The target was a heme-binding protein from Demequina, possibly a single domain of it. The site comprised its proline-rich N-terminal segment, the helix that follows, and an acidic C-terminal helix with neighbouring loops. The binder was a 118-residue nanobody, numbered sequentially rather than by an antibody scheme. Every structure and outcome described here was predicted computationally, not measured.

Target sequence: MSAAPAEPQPAVDRRTQLELQDAELTLARFDLDDAWWLGSWIVAHSREHSYRVAVDIRRVNQVLFHAALPGATPDNEHWIAQKSATCLRMERASSLVSLQFEAMGLDPLRGWLPEGALAAGGSVPIKVTGAGTVAAVTVSGLSSDDDHDVAVAALEALREHQG

Starting nanobody: EVQLVESGGGLVQPGGSLRLSCTASGMIDDIRTMGWYRQAPGNQRELAATIAFAGAKAYADSVKGRFTISRDKNTVYLQMNSLKPEDTAVYYCHLELRITRDESDYYWGQGTQVTVSS

The two are predicted to dock like this:
């Protein structure tokens, strides 16, 4: 049976998808061992798929994990800084912040956020029950949607690992 | 050319289970997302569950805890447990293929009827 190409409403579906993820993706805890586990998962996944990415996990004033894989460049470091700043400031996935600007008719890659942080997808808040957002996990080097999806998949895997 | 083959729909009693499957074949180069949307009579098609290539999942609030999505290569599965009459709908397999870094093509299956009634 042959499938015809569909013309869905992707922007609405993507925003709904991200909001549902954001609402449910909360961890029981997040210590430095968890940060190592999470970063290691993303590195292993990325190496398996030959992704040319950089990976970062950080609190506002502390880098907890950072790796640049073969093929990553200093441009990835720039985007990690921009995406993670957006995520930590807004306590929302940088993909969601980007879609909010688009819904307002604004270009998310113009410095609308304070201190010039740019709203590009790929940084996801690490939330802990009772504590809120405690860190951000960021991937840079794929599309904005793929960077985001890798980060979310890693957080889902960590949550399953924690039991 | 892309082909989606769906199976697993049917008639069940409330509380029952069904497992939907959908296999994508043909010119499948670069899957971004697969999943299931559903449409009840008189309603708009809505997301039920999706899974990204990397494994990130999304579920509608109305199915969380009852439905489980999984993927094995080009086949996506939806395990539907504790079915309720409000789950009655046509379930459409959905495939998103990456065309460029920022562009995708989208495909729909023909749809599989799921009916939950006493």
């Amino acid at each position: 049976m042959s499938a015809a190409p569909a013309e869905p409403q992707p922007a609405v579906d993507r925003r709904t998808q991200l909001e549902l993820q954001d609402a449910e993706l909360t961890l029981a805890r997040f210590d430095l061992d968890d940060a190592w586990w999470l970063g290691s998962w993303i590195v292993a996944h990325s190496r398996e798929h030959s992704y040319r990415v950089a990976v970062d996990i950080r609190r506002v004033n502390q880098v907890l994990f950072h790796a640049a894989l073969p093929g990553a460049t200093p441009d990835n470091e720039h985007w990690i800084a921009q995406k993670s700043a957006t995520c930590l400031r807004m306590e929302r996935a940088s993909s969601l912040v980007s879609l909010q600007f688009e819904a307002m008719g604004l270009d998310p890659l113009r410095g609308w956020l304070p201190e010039g942080a740019l709203a590009a997808g790929g940084s996801v808040p690490i939330k802990v029950t009772g504590a809120g957002t405690v860190a951000a996990v960021t991937v840079s080097g794929l599309s904005s949607d793929d960077d985001h999806d890798v980060a979310v998949a890693a957080l889902e895997a960590l949550r399953e690992h924690q039991g | 050319e892309v082909q989606l083959v769906e199976s697993g729909g049917g008639l069940v009693q409330p509380g029952g289970s069904l497992r939907l499957s959908c296999t994508a074949s043909g010119m499948i180069d670069d899957i971004r997302t697969m999943g299931w949307y559903r449409q009840a009579p008189g309603n708009q098609r809505e997301l039920a569950a999706t899974i990204a290539f990397a494994g990130a999942k999304a579920y509608a609030d109305s199915v969380k805890g009852r439905f489980t999505i999984s993927r094995d290569k080009n086949t996506v599965y939806l395990q539907m447990n504790s079915l309720k009459p409000e789950d009655t709908a046509v379930y459409y397999c959905h495939l998103e293929l990456r065309i460029t870094r920022d562009e995708s093509d989208y495909y729909w299956g023909q749809g599989t009827q799921v009916t939950v009634s006493s």

At the start, the nanobody's CDR2 lay against the target's C-terminal helix, while its Arg32 and Arg98 formed salt bridges with target Asp146. Parts of CDR3 and the framework met the N-terminal segment. Each design carried mutations to the nanobody and was compared with the template, the best design up to that point.

Mutating tyrosine 107 to aspartate gave a design that scored far below the template. In CDR3, Tyr107 had packed against target Pro5, and with aspartate no reliable binding pose emerged. Aromatic rings stack well on proline, a contact that a short, charged side chain probably could not replace.

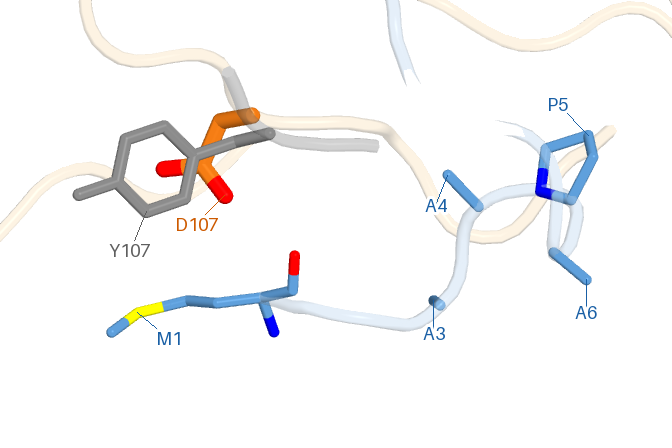
Tyrosine 107 to aspartate near target Ala3, Ala4, Pro5 and Ala6, with the old side chain in gray, the new one in orange and target residues in blue. Dashes in these pictures mark polar contacts in a single prediction; a bond that most other predictions lack is treated as absent in the text.

Alanine 58 to leucine, combined with arginine 98 to lysine, scored below the template. Ala58 in CDR2 had rested on target Gln17, and Arg98 in CDR3 had paired with target Asp146. The variant could not be placed with confidence. Leucine may have crowded the helix, or lysine may have lacked the reach and hydrogen-bonding geometry of arginine; the effects were not separated.

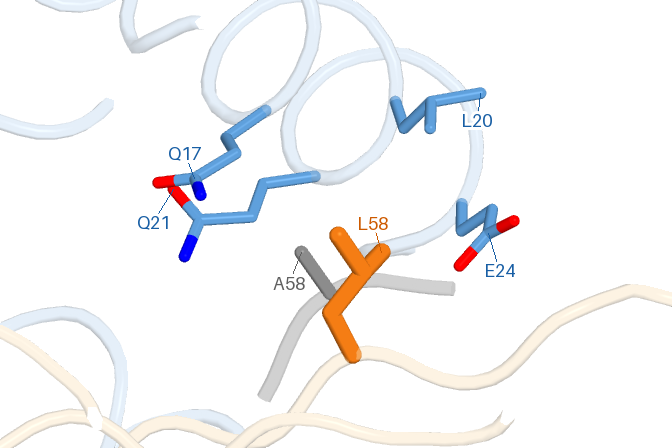
Alanine 58 to leucine beside target Gln17, Leu20, Gln21 and Glu24.

With phenylalanine 53 changed to leucine, the design fell far below the template. This CDR2 ring had packed on target His49, and without it the pose was uncertain. Because leucine is also hydrophobic, the result suggested that the size or flat shape of the ring mattered.

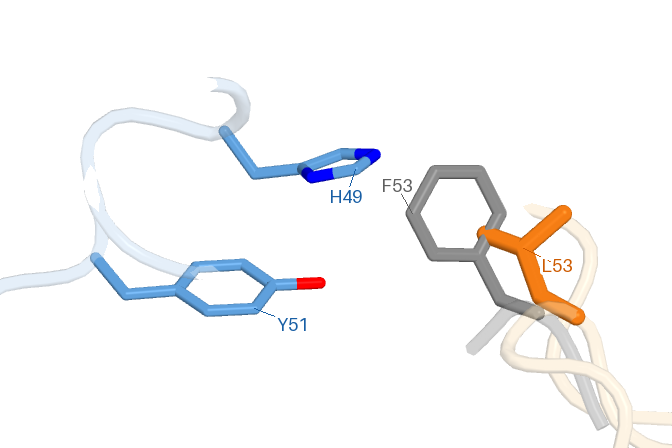
Phenylalanine 53 to leucine beside target His49 and Tyr51.

The mutation of tyrosine 59 to valine scored far above the template and was carried forward. Either side chain at this CDR2 position only grazed target Leu20, although the nanobody's Tyr107 gained packing against target Ala3. Local contacts did not explain the improvement. Valine favors β-strands and may have helped position the neighbouring residues.

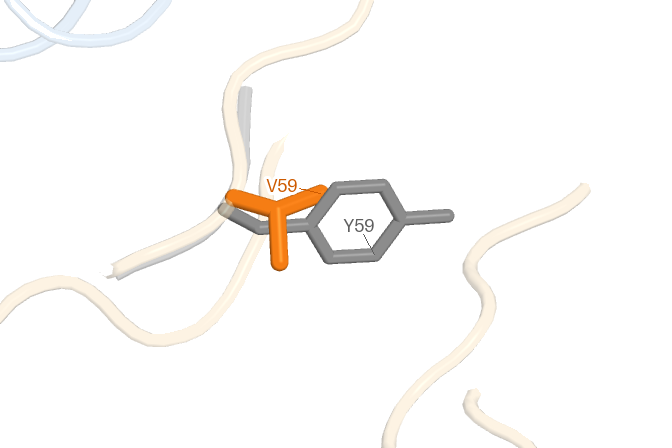
Tyrosine 59 to valine, with no target residue near enough to be drawn.

Phenylalanine 53 to tyrosine together with alanine 58 to proline came in far below the template. The original residues had contacted target His49 and Gln17, respectively, and the variant had no dependable pose. Tyrosine adds a hydroxyl that needs room and a polar partner, while proline restricts the backbone and removes its amide hydrogen. Either could have been responsible.

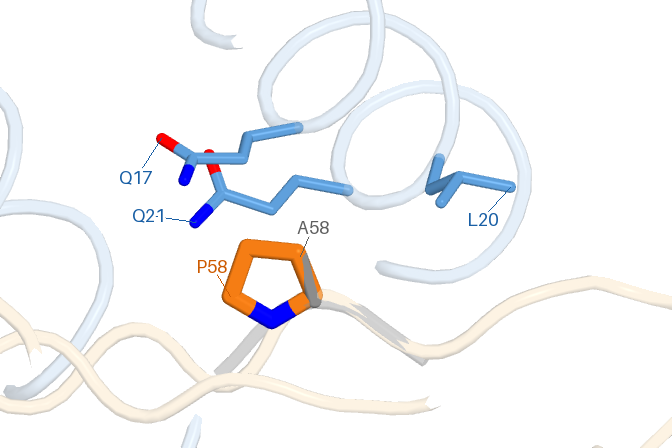
Alanine 58 to proline, overlaid on the earlier design's pose, near target Gln17, Leu20 and Gln21.

A design carrying alanine 54 to proline and valine 59 to proline scored far below the template. Ala54 had packed on target Val150, whereas Val59 had scarcely reached target Leu20. The prediction did not settle on a complex, plausibly because one or both prolines distorted CDR2.

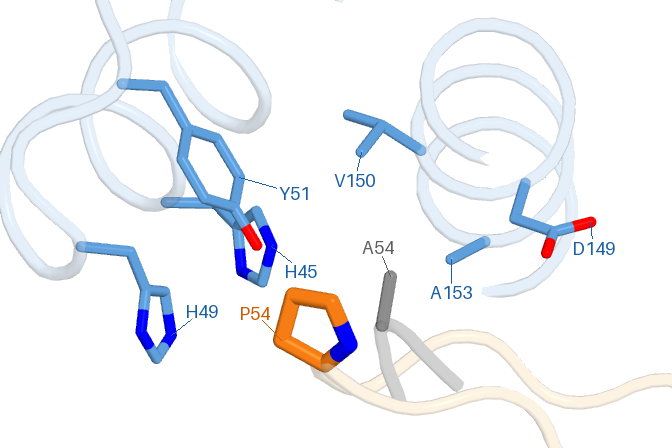
Alanine 54 to proline, overlaid on the earlier design's pose, near target His45, His49, Tyr51, Asp149, Val150 and Ala153.

Changing threonine 100 to alanine produced a design that scored above the template and replaced it. Neither residue made a persistent contact with the target, so the interface offered no explanation. The smaller, unbranched side chain may have eased the conformation of CDR3 between Arg98 and Arg101.

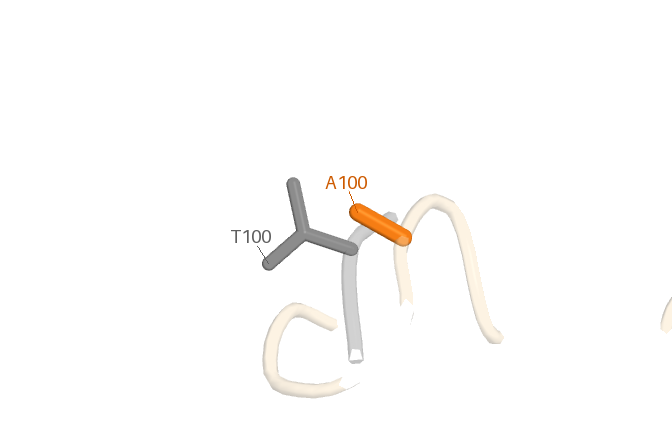
Threonine 100 to alanine, with no target residue close enough to show.

Arginine 98 to isoleucine left the design far below the template. The salt bridge to target Asp146 gave way to a glancing contact. The nanobody's Arg32 also lost a salt bridge to target Asp149, along with its unfavorable proximity to target Arg14, and its Tyr106 came off target Gln9. A nonpolar residue cannot compensate a carboxylate, and losing this pairing appeared to unsettle the wider interface.

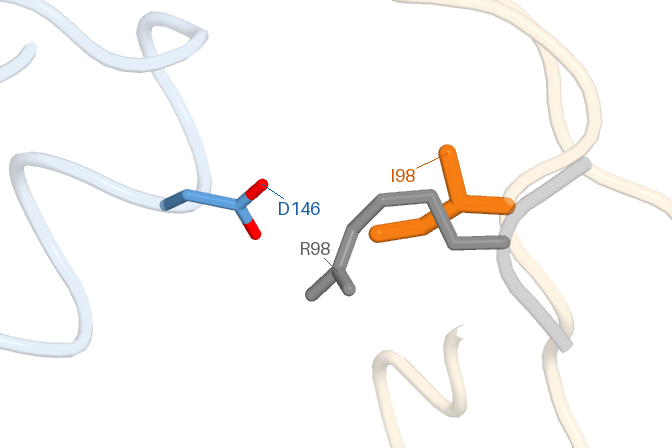
Arginine 98 to isoleucine opposite target Asp146.

When valine 59 to tyrosine, a reversion, was paired with glutamate 96 to aspartate, the design scored far below the template. Val59 had only brushed target Leu20, and Glu96 in CDR3 had no stable target contact, yet the pose became unreliable. The earlier comparison at position 59 suggested that tyrosine contributed. The starting design had docked with that tyrosine, however, so the shorter acid may also have mattered.

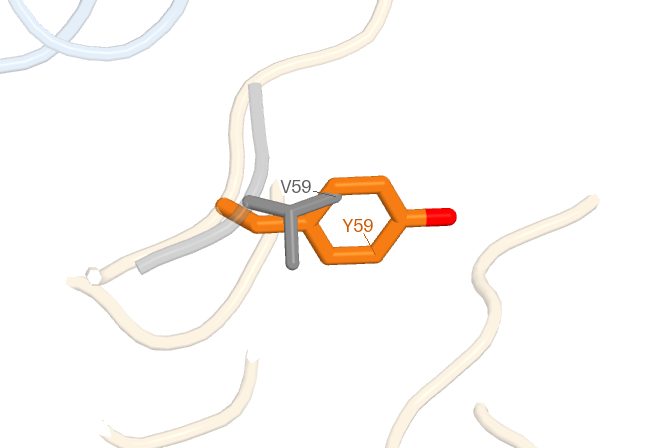
Valine 59 to tyrosine, with no target residue within drawing distance.

The design with aspartate 105 mutated to glutamate scored about level with the template, which was retained. Neither acid engaged the target consistently from this CDR3 position. The mutation preserved the charge and added only a methylene group, for which there was apparently room.

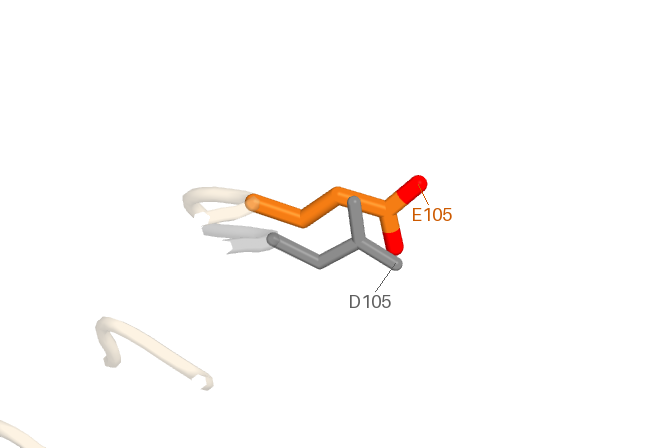
Aspartate 105 to glutamate, with no target residue nearby to display.

Alanine 56 to glycine scored far below the template. In CDR2, the Ala56 methyl group had nestled among target Asp149, Val152 and Ala153 on the C-terminal helix. The glycine variant had no well-defined pose, probably because it lost this close packing and made the loop more flexible.

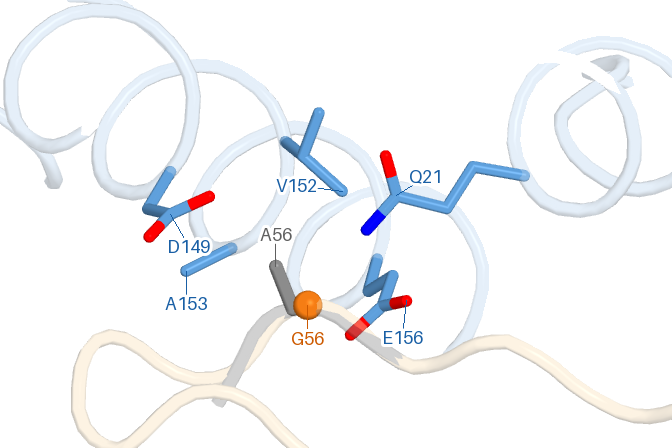
Alanine 56 to glycine near target Gln21, Asp149, Val152, Ala153 and Glu156.

Mutating glycine 55 to methionine yielded a design roughly on a par with the template, and it was not kept. Gly55 in CDR2 had skimmed target Ala153 and Glu156; methionine skimmed only Glu156. The nanobody's Phe53 exchanged target His49 for Tyr51 and Asp146, and its Leu47 reached target Thr16. Meanwhile, Ala52 and Ala56 lost packing on target Asp149 and Ala153, respectively. These gains and losses seemed to cancel.

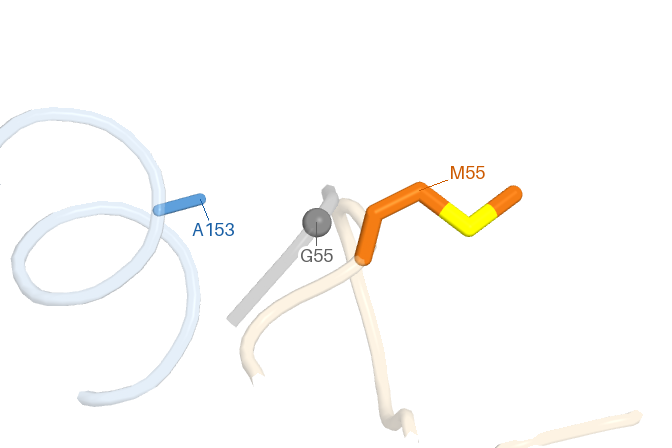
Glycine 55 to methionine beside target Ala153.

Lysine 57 to alanine, made alongside glutamate 96 to isoleucine, placed the design far below the template. Lys57 in CDR2 had hydrogen-bonded through its backbone to target Gln21 and Glu156, while Glu96 had no regular partner on the target. No confident complex was obtained. Alanine could in principle keep backbone bonds, so the cause may have been the loss of positive charge near the acidic helix, the nonpolar residue at position 96, or both.

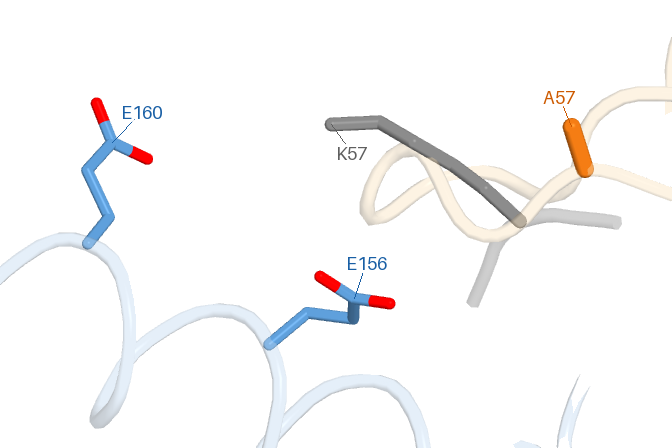
Lysine 57 to alanine near target Glu156 and Glu160.

The combination of alanine 54 to tryptophan and alanine 56 to leucine scored far below the template. Ala54 had sat against target Val150, and Ala56 against target Asp149, Val152 and Ala153. With the larger residues, the pose was unresolved. One or both probably held CDR2 away from the helix. Taken with the glycine result, this suggested a narrow size tolerance at position 56, although leucine was not tested alone.

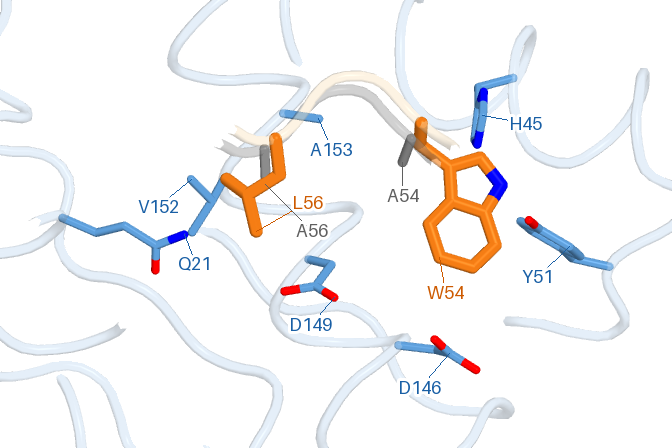
Alanine 56 to leucine and alanine 54 to tryptophan, overlaid on the earlier design's pose, near target His45, Tyr51, Asp149, Val152 and Ala153.

With arginine 101 mutated to aspartate, the design scored below the template. Arg101 in CDR3 had hydrogen-bonded to the backbone of target Leu142, whereas aspartate made only a marginal contact with target Ser143. Aspartate is shorter and cannot donate a hydrogen bond to a carbonyl, and its charge probably suited this acidic region poorly.

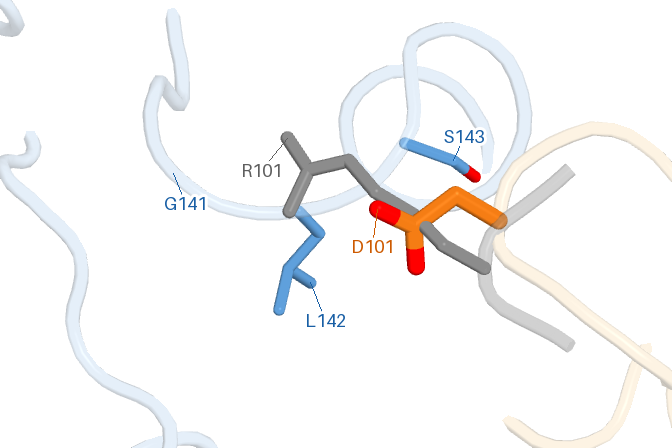
Arginine 101 to aspartate beside target Gly141, Leu142 and Ser143.

Tyrosine 107 to methionine scored below the template. Tyrosine had packed on target Ala3 and Pro5, but methionine found no lasting contact. The nanobody's Val2 and Leu4 lost their hold on target Ala3, and its Tyr106 lost a backbone hydrogen bond to target Ala6. New packing of Tyr37 on target Asp13 and Tyr106 on target Pro10 did not compensate. Together with the aspartate result, this suggested that a ring helped organize the target's N-terminal segment.

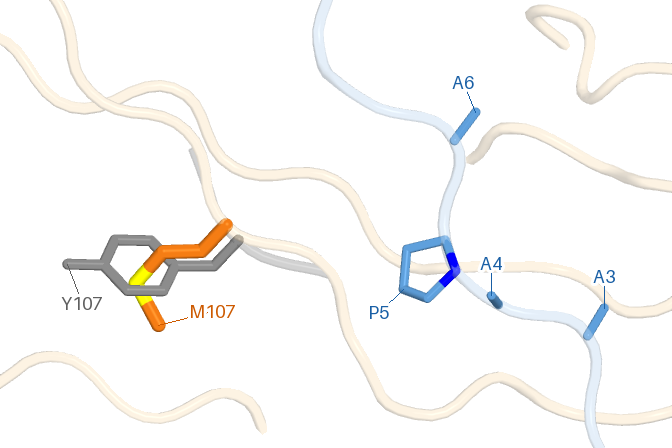
Tyrosine 107 to methionine near target Ala3, Ala4, Pro5 and Ala6.

A design combining alanine 54 to glycine with glutamate 96 to threonine scored far below the template. Glycine removed the methyl group that had packed on target Val150, Glu96 had made no steady target contact, and the variant could not be docked reliably. Lost packing was a plausible cause, but every design that altered Glu96 had also lost its pose, so neither mutation could be singled out.

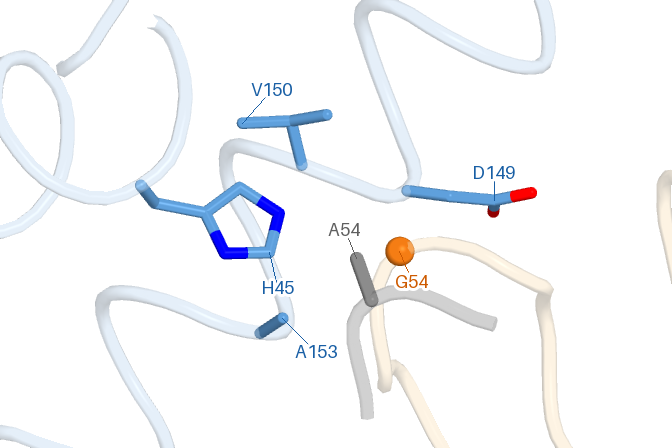
Alanine 54 to glycine near target His45, Asp149, Val150 and Ala153.

Threonine 33 to glycine, together with glycine 55 to aspartate, scored above the template, and both mutations were kept. Position 33 in CDR1 had no sustained target contact before or after, and Asp55 only brushed target Glu156, losing glycine's slight contact with Ala153. The pose shifted, bringing the framework's Leu47 onto target Thr16 and Leu20, and the nanobody's Phe53 onto target Tyr51. Val2 and Leu4 released target Ala3, and Ala52 left target Asp149. The benefit probably came from this repositioning, though neither mutation could be credited individually.

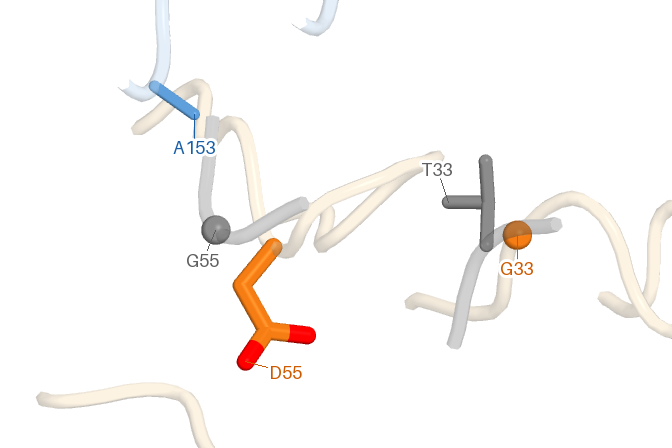
Glycine 55 to aspartate and threonine 33 to glycine, with target Ala153 shown.

This design was the best overall, scoring far above the starting nanobody with a confidently predicted interface. It carried threonine 33 to glycine, glycine 55 to aspartate, tyrosine 59 to valine and threonine 100 to alanine. None of these residues made substantial target contact, so their effects on predicted binding were probably indirect.

Final nanobody: EVQLVESGGGLVQPGGSLRLSCTASGMIDDIRGMGWYRQAPGNQRELAATIAFADAKAVADSVKGRFTISRDKNTVYLQMNSLKPEDTAVYYCHLELRIARDESDYYWGQGTQVTVSS

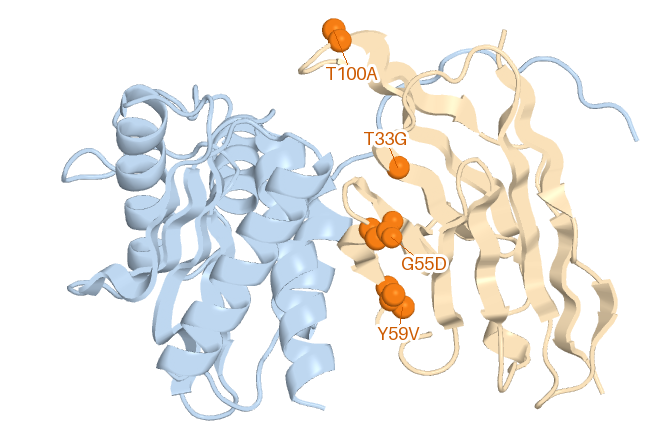
The final complex, with the target in pale blue, the nanobody in pale orange and side chains that differ from the start as orange spheres.

Overall, the predictions favored positive charge opposite the target's acidic patch. The nanobody's Arg98 paired with target Asp146, its Arg32 with target Asp146 and Asp149, and its Arg101 reached the backbone of target Leu142. Against the C-terminal helix, they favored a close-fitting CDR2, with phenylalanine at 53 on target Tyr51, Asp146, Asp149 and Val150, alanine at 54 on Val150, and alanine at 56 on Asp149 and Val152. The nanobody's Lys57 backbone bonded to target Gln21 and Glu156, while its Ala58 and Leu47 lay on the helix bearing target Gln17. Support for the residues at 54, 57 and 58 came only from contacts and paired mutations.

Along the target's N-terminal segment, the predictions favored aromatic side chains, with the nanobody's Tyr107 on target Ala6 to Pro8, its Tyr106 on Pro10 and Ala11, and its Trp108 on Gln9 and Val12. At the nanobody's periphery, they preferred valine at 59 and alanine at 100 and tolerated variation at 55 and 105. They disfavored removing the ring at 53 or 107, the positive charge at 98 or 101, or the methyl group at 56. On the weaker evidence of paired mutations, they also disfavored replacing Glu96, introducing proline into CDR2, or adding bulk where its alanines met the target.